Mutating a minibinder against a Geodermatophilus sigma factor

The target is an ECF-subfamily RNA polymerase sigma-70 factor from Geodermatophilus sp. DSM 45219, or possibly one domain of it: MTAAPRALTAAEAGVLAALLTVDFPGVEALREQARTVRAAPGCECGCGTIDLHPAGGPPAGVRDRVPVEATVVGPAGEPVGLLLLFVDDGRLSALEVAPLGDLPLAMPPPDRVTDVAASDPGAVGR

The starting design is a 64-residue helical minibinder: SLRREIREALEIFYDARALARRGAPREAFRELRSRFEEMARGASPQFRRFLRGLLERFEKEFLQ

Backbone model:
Amino acid sequence: MTAAPRALTAAEAGVLAALLTVDFPGVEALREQARTVRAAPGCECGCGTIDLHPAGGPPAGVRDRVPVEATVVGPAGEPVGLLLLFVDDGRLSALEVAPLGDLPLAMPPPDRVTDVAASDPGAVGR
Amino acid sequence: SLRREIREALEIFYDARALARRGAPREAFRELRSRFEEMARGASPQFRRFLRGLLERFEKEFLQ
């Protein structure tokens, strides 16, 4: 059974926006897609990973399927997880929340997202 | 590094989702599963733990 896509939660929207603040080739198209993007559960594990379903915007000219990633920190500032933004055929496809520990990790609030970096920063235009 | 290893493993997982959308035969998923098992044999304890969870997701989604 496939659940219908839903609106992003405030945390999901905030994390996506934070990841898309970084400049890399194609990011403007992804920002446009993000304005209407919807979510579906990305796995059955109880983690925060979501599939992304953009409703509009042009395809992005990104070279990397994971153009941007970040670190999730816990209350004491310790790394607890990774965030990876997946793009498929130029369209937002998934936002993966990968735990570094034993337990599934919920989508963090944006203030727990740090070290946001383009995966290929040398591709950023001059 | 662990970040790069996790990214690489997840890229394989999302390749599998793309194959499933295109109706790939079950044998393709068994081949991808074998890649995870090979990665696990040489992995640090932290990466091996991640791969165990990812492999459980993979089996549930593509092989059951």
């Amino acid at each position: 059974m496939t659940a219908a896509p839903r609106a992003l939660t405030a945390a999901e929207a905030g994390v996506l926006a934070a990841l898309l603040t970084v400049d890399f080739p194609g990011v403007e198209a992804l920002r446009e897609q993000a304005r209407t993007v919807r979510a579906a559960p990305g796995c059955e594990c109880g983690c925060g990973t979501i599939d992304l379903h953009p409703a509009g915007g042009p395809p992005a000219g990104v070279r990397d399927r994971v153009p941007v990633e970040a670190t999730v920190v816990g209350p004491a500032g310790e790394p607890v997880g990774l965030l990876l933004l997946f793009v498929d055929d130029g369209r937002l496809s998934a936002l993966e929340v990968a735990p570094l520990g034993d337990l599934p990790l919920a989508m963090p609030p944006p203030d727990r997202v740090t070290d946001v970096a383009a995966s290929d920063p040398g591709a950023v235009g001059r | 590094s662990l970040r790069r290893e996790i990214r690489e493993a997840l890229e394989i997982f999302y390749d599998a989702r793309a194959l499933a959308r295109r109706g790939a035969p079950r044998e393709a998923f068994r081949e991808l599963r074998s890649r995870f098992e090979e990665m696990a044999r040489g992995a640090s304890p932290q990466f091996r733990r991640f791969l165990r969870g990812l492999l459980e997701r993979f089996e549930k989604e593509f092989l059951q």

The site spans several target strands, carrying hydrophobic Leu82, Leu84, Phe86, Ala94 and Ala98 alongside acidic Asp51, Glu69 and Glu96. Nearby loops contribute Cys43, Asp64, Arg65, Leu100 and Asp102. The binder meets this surface with its first and third helices. All structures and binding effects described here are computed, and none has been measured. Each candidate is built on the current lead, initially the starting design, and compared with it.

The first candidate changes phenylalanine 50 to methionine and is expected to be a weaker binder. In the third helix, Phe50 rests against the target's Ala98, whereas methionine only grazes the target's Pro99. The binder's Glu11 also loses a backbone hydrogen bond with the target's Arg65. A flat, rigid ring probably covers this spot better than a flexible chain.

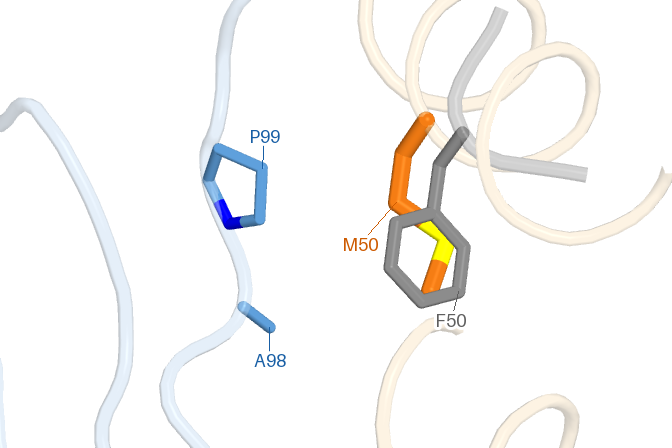
Phenylalanine 50 to methionine near Ala98 and Pro99, with the old side chain in gray, the new one in orange and target residues in blue. Here and below, any dashes link polar atoms that lie close in one sampled model; a bond that most other predictions lack is treated as absent in the text.

Mutating arginine 57 to phenylalanine is predicted to impair binding. This third-helix arginine lies against the target's Cys43 and forms a salt bridge with its Glu96. The ring touches the target's Cys45 instead but offers no charge, and the binder's Arg17 loses its hydrogen bond to the backbone of target Gly42.

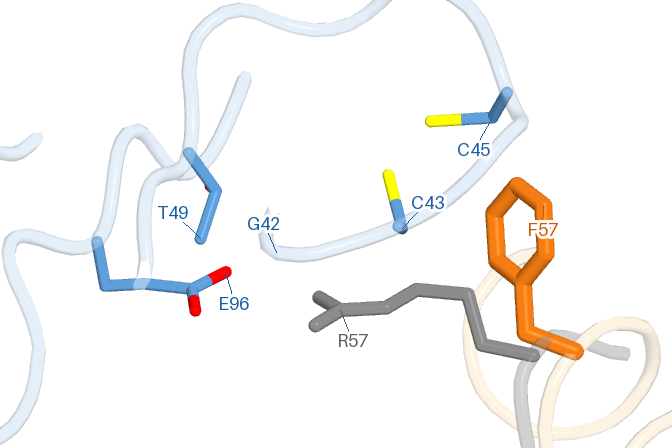
Arginine 57 to phenylalanine, with the target's Gly42, Cys43, Cys45 and Glu96.

The next candidate combines arginine 3 to isoleucine with glutamate 11 to glutamine, and it is expected to bind more weakly. Both sit in the first helix. Isoleucine keeps Arg3's contact with the target's Leu82 but gives up the salt bridge to Glu69 and the hydrogen bond to Thr71. Glutamine removes a negative charge near the target's Asp64 and shifts from Arg65 to Val66. The binder's Arg7 also loses its hold on target Asp64, Val66 and Ser119, which a new backbone hydrogen bond between binder Tyr14 and target Arg65 apparently cannot offset.

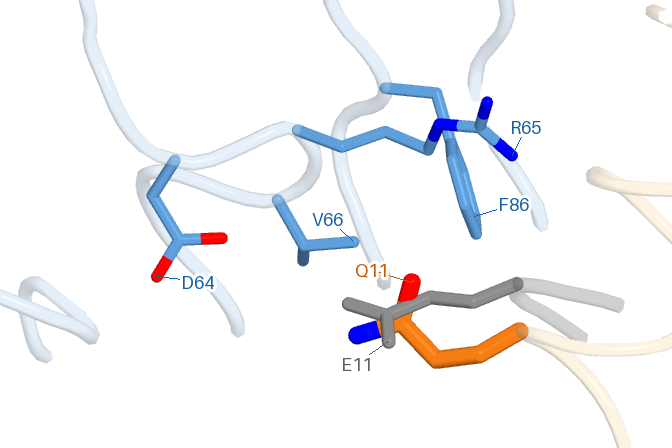
Glutamate 11 to glutamine, with the target's Asp64, Arg65, Val66 and Phe86.

Changing leucine 10 to glutamate gives a weaker predicted binder. From the first helix, Leu10 nestles against the target's Leu84, Phe86 and Glu96. Glutamate reaches the same residues, but it brings a negative charge onto a largely hydrophobic patch and close to another carboxylate. Poor solvation and repulsion are the likely costs.

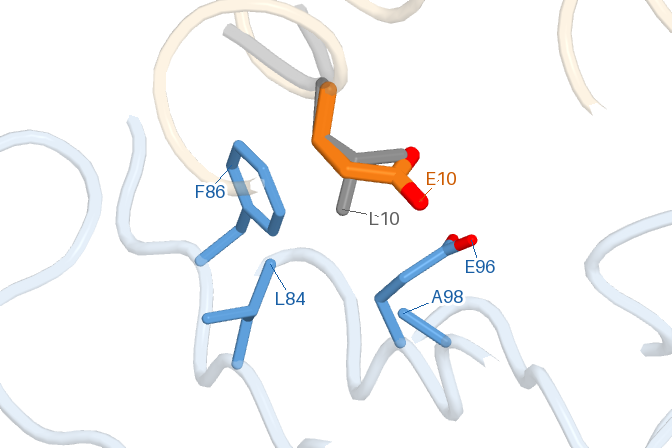
Leucine 10 to glutamate, with the target's Leu84, Phe86 and Glu96.

Together, aspartate 15 to isoleucine and phenylalanine 50 to leucine are predicted to impair binding. In the first helix, a salt bridge from Asp15 to the target's Arg65 becomes a simple nonpolar contact. Leucine 50, like methionine before it, leaves the target's Ala98 and just brushes Pro99. Either change could be responsible.

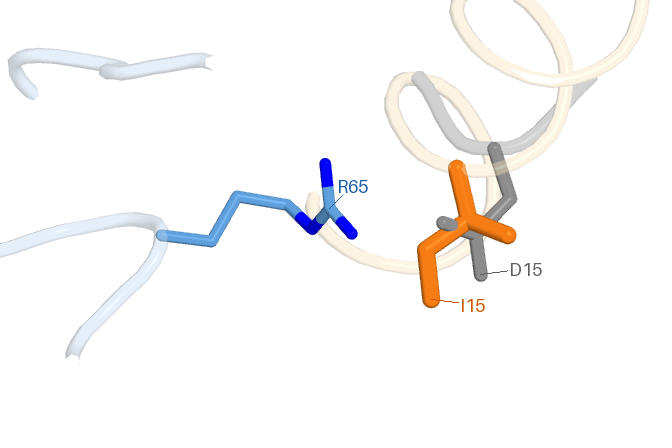
Aspartate 15 to isoleucine beside the target's Arg65.

A candidate carrying leucine 2 to phenylalanine and arginine 7 to valine is expected to be a weaker binder. At the start of the first helix, phenylalanine makes fuller contact with the target's Leu100. Valine still touches the target's Leu84, but loses Arg7's salt bridges to Asp64 and Glu69, its hydrogen bond to Ser119 and its contact with Val66. Those losses are the more plausible cause, though the mutations are not tested separately.

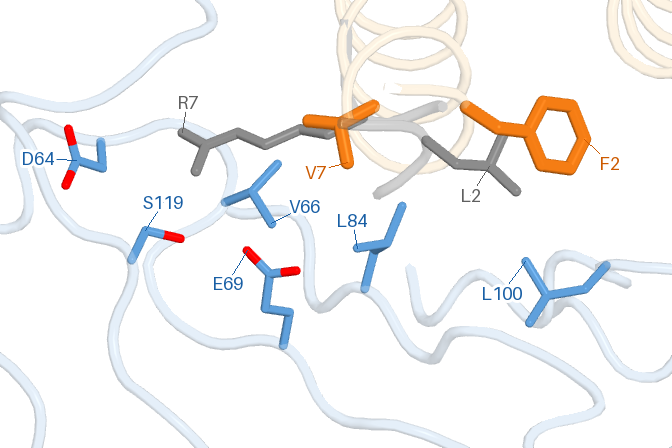
Arginine 7 to valine and leucine 2 to phenylalanine, with the target's Asp64, Val66, Glu69, Leu84, Leu100 and Ser119.

Tyrosine 14 to leucine is predicted to impair binding severely. This first-helix tyrosine lies against the target's Phe86 and Ala94 and hydrogen bonds to Glu96. Leucine still meets Phe86 and picks up the target's Arg65, but loses Ala94 and cannot form the hydrogen bond. The position appears to need reach and a polar tip as well as hydrophobic surface.

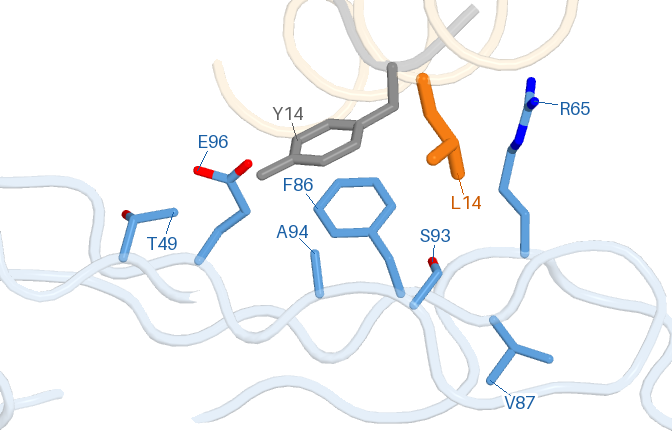
Tyrosine 14 to leucine, with the target's Arg65, Phe86, Ala94 and Glu96.

With leucine 2 changed to lysine, the design is expected to be a weaker binder. Leu2 only skims the target's Leu100, while lysine lies against it and hydrogen bonds to its backbone. Meanwhile, the binder's Leu10 loses contact with the target's Leu84. A gain at the edge may come at the expense of the fit in the middle.

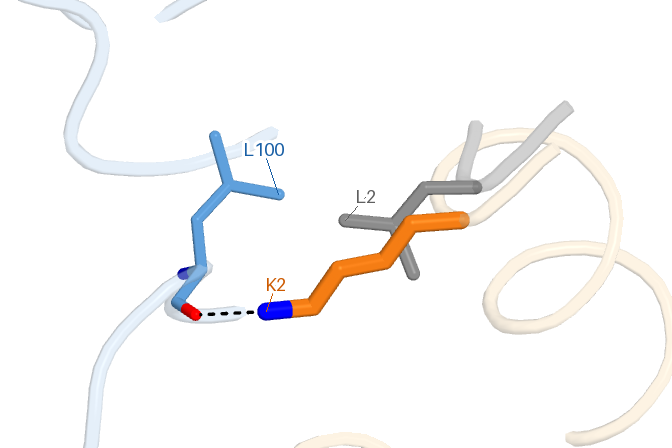
Leucine 2 to lysine beside the target's Leu100.

Phenylalanine 13 to tyrosine, paired with alanine 24 to glycine, is predicted to improve binding. Neither position, one in the first helix and the other in the following loop, contacts the target steadily before or after. The binder's Arg21 does switch its salt bridge from the target's Asp88 to Asp51. A subtle repositioning of the helix is possible, but the contacts do not establish a cause. Both mutations are carried forward in the current lead.

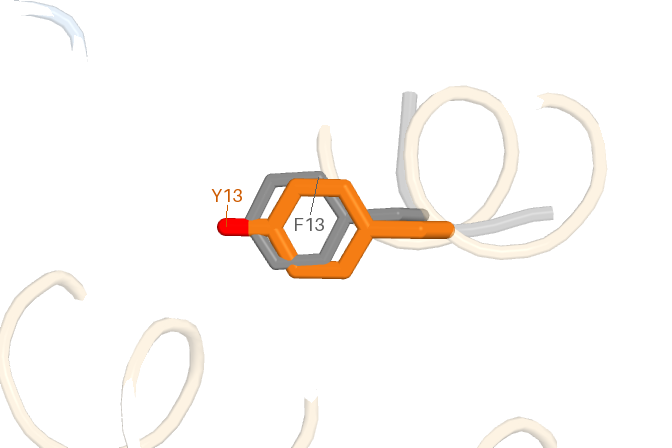
Phenylalanine 13 to tyrosine, with no target residue close enough to be drawn.

The next candidate has leucine 10 changed to glycine and tyrosine 14 to phenylalanine, and it is expected to be a much weaker binder. Its placement on the target is too uncertain for new contacts to be described. Glycine removes the side chain that covered the target's Leu84 and Phe86 and tends to destabilize helices, while phenylalanine lacks the hydroxyl that bonded to the target's Glu96. Both could contribute.

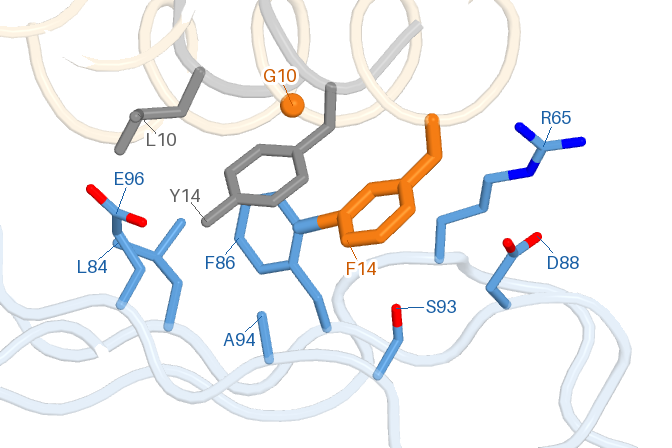
Tyrosine 14 to phenylalanine and leucine 10 to glycine, with the target's Leu84, Phe86, Ala94 and Glu96.

Mutating both tyrosine 14 and arginine 57 to histidine is predicted to impair binding. His14 retains the contact with the target's Phe86 and a hydrogen bond to Glu96, but no longer reaches Ala94. His57 touches the target's Cys43 and Cys45 without bridging to Glu96. The predicted loss is milder than with leucine at position 14, which suggests that a hydrogen-bonding ring preserves part of tyrosine's role.

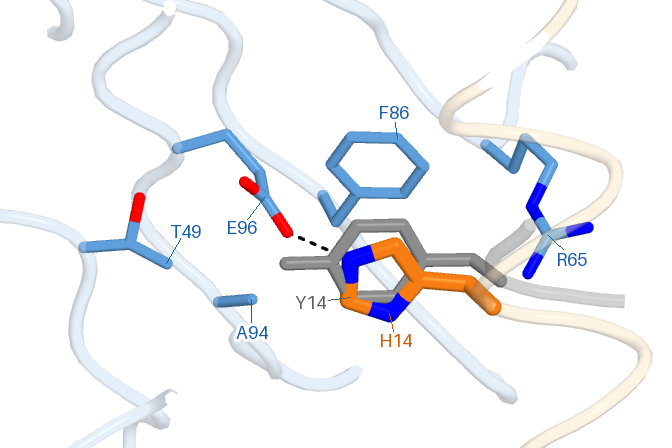
Tyrosine 14 to histidine, with the target's Phe86, Ala94 and Glu96.

Leucine 63 to phenylalanine yields a design expected to be a stronger binder. The position lies in the binder's C-terminal tail, and neither side chain makes steady contact with the target. The ring might help the binder's own packing, but the interface contacts offer no explanation. Phe63 joins Tyr13 and Gly24 in the current lead.

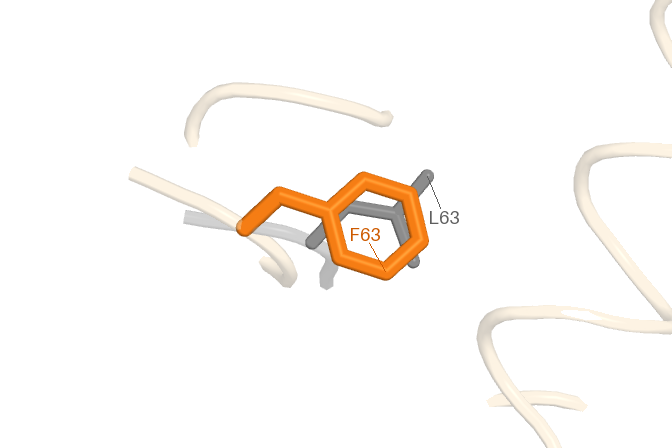
Leucine 63 to phenylalanine, with no target residue near enough to be shown.

Changing glutamate 11 to leucine leaves predicted binding about the same. Leucine removes the like-charge pairing with the target's Asp64, but loses the backbone hydrogen bond with Arg65 and makes only glancing contact with Arg65, Val66 and Phe86. Binder Arg7 also loses its salt bridge to Asp64, and binder Leu10 its contact with Phe86. Gains and losses may cancel, and the current lead keeps Glu11.

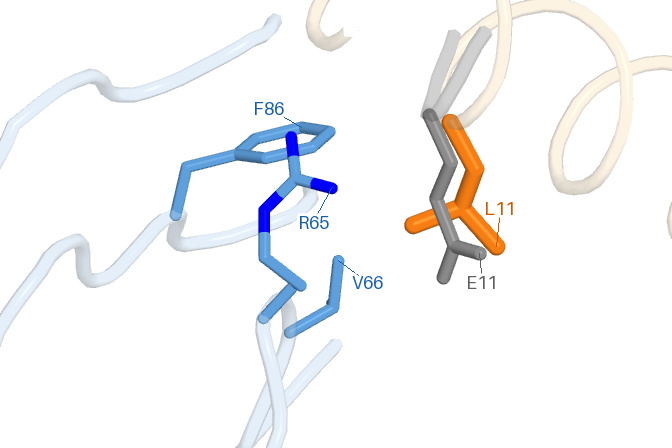
Glutamate 11 to leucine, with the target's Arg65, Val66 and Phe86.

The combination of phenylalanine 50 to alanine and arginine 57 to lysine is predicted to impair binding sharply. Alanine gives up the target's Ala98 for faint contacts with Pro99, Leu100 and Gly101. Lysine stays against the target's Cys43 but, despite its positive charge, forms no salt bridge with Glu96. The binder's Leu10 also slips off the target's Phe86. Weakening both third-helix contacts at once probably explains the size of the loss.

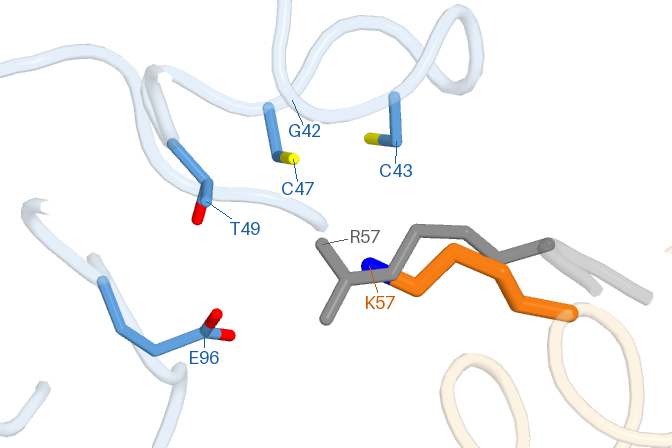
Arginine 57 to lysine, with the target's Cys43, Cys47, Thr49 and Glu96.

Glutamate 11 to aspartate is expected to make little difference to binding. The shorter acid keeps the backbone hydrogen bond with the target's Arg65, adds a salt bridge to it and no longer sits close to Asp64. These changes look favorable, so the contacts do not explain the flat result. The current lead again stays as it is.

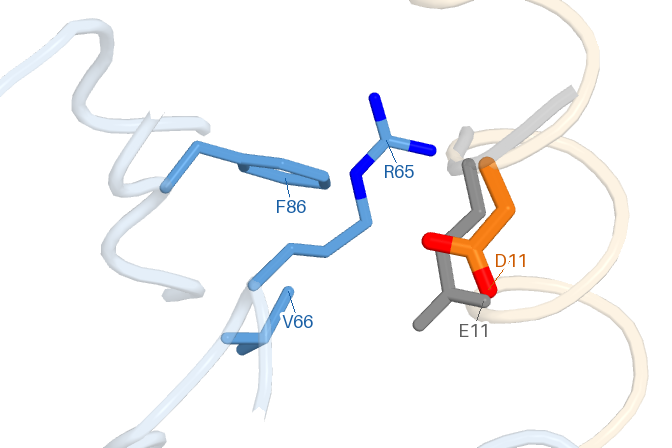
Glutamate 11 to aspartate, with the target's Arg65, Val66 and Phe86.

Mutating glycine 53 to glutamine is predicted to improve binding. Gly53, in the third helix, has no steady target contact, whereas glutamine lightly meets the target's Pro99, Gly101 and Asp102. The binder's Leu2 loses contact with the target's Leu100. Since the new contacts are faint, some of the benefit may come from glutamine's greater preference for a helix. The mutation is kept.

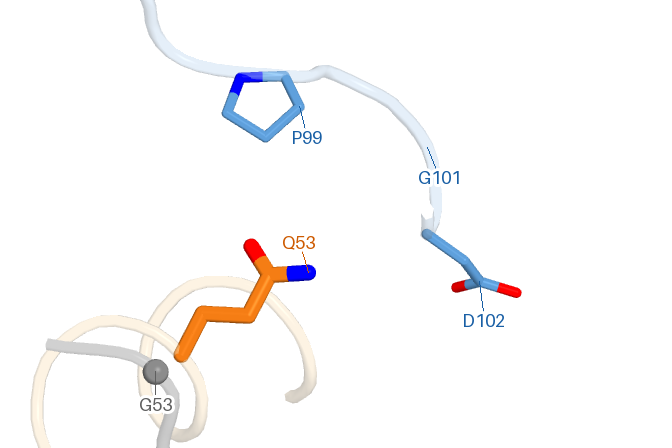
Glycine 53 to glutamine, with the target's Pro99, Gly101 and Asp102.

This last candidate is the best overall. It carries Tyr13, Gly24, Gln53 and Phe63, and is expected to be a much stronger binder than the starting design: SLRREIREALEIYYDARALARRGGPREAFRELRSRFEEMARGASPQFRRFLRQLLERFEKEFFQ

Its interface is confidently modelled and retains most of the original contacts. The binder's Arg17 and Arg21 both pair with the target's Asp51, and the binder's Gln46 lies against the target's Leu100 and hydrogen bonds to its backbone.

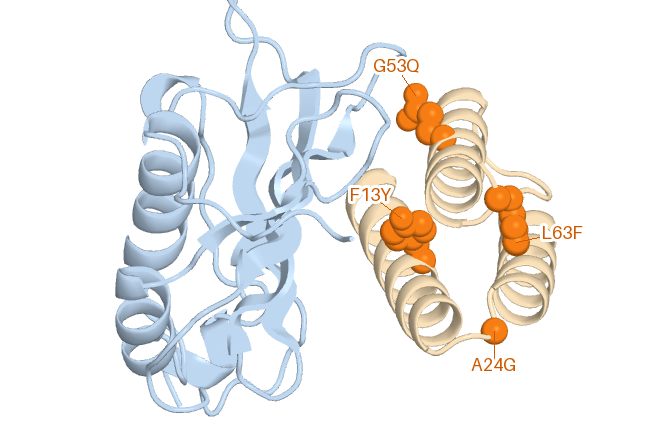
The final complex, with the target in pale blue, the binder in pale orange and the side chains that differ from the start as orange spheres.

For this target, the predictions favor a hydrophobic center bordered by complementary charges. On the binder, that means leucine at position 10 over the target's Leu84 and Phe86, tyrosine at 14 reaching Ala94 and Glu96, and phenylalanine at 50 against Ala98. Arginine is preferred at binder position 57 for pairing with the target's Glu96. Binder Arg3 and Arg7, facing the target's Glu69 and Asp64, and binder Asp15, facing its Arg65, also look worth keeping, although each is changed only alongside another mutation.

The predictions argue against an acid at binder position 10, lysine at 2, smaller or non-aromatic side chains at 14 and 50, and breaking the arginine salt bridges. Position 11 tolerates leucine or aspartate without benefit. The predicted gains come from leaving the central contacts intact and changing positions with little or no target contact: glutamine at 53, phenylalanine at 63, and tyrosine at 13 together with glycine at 24.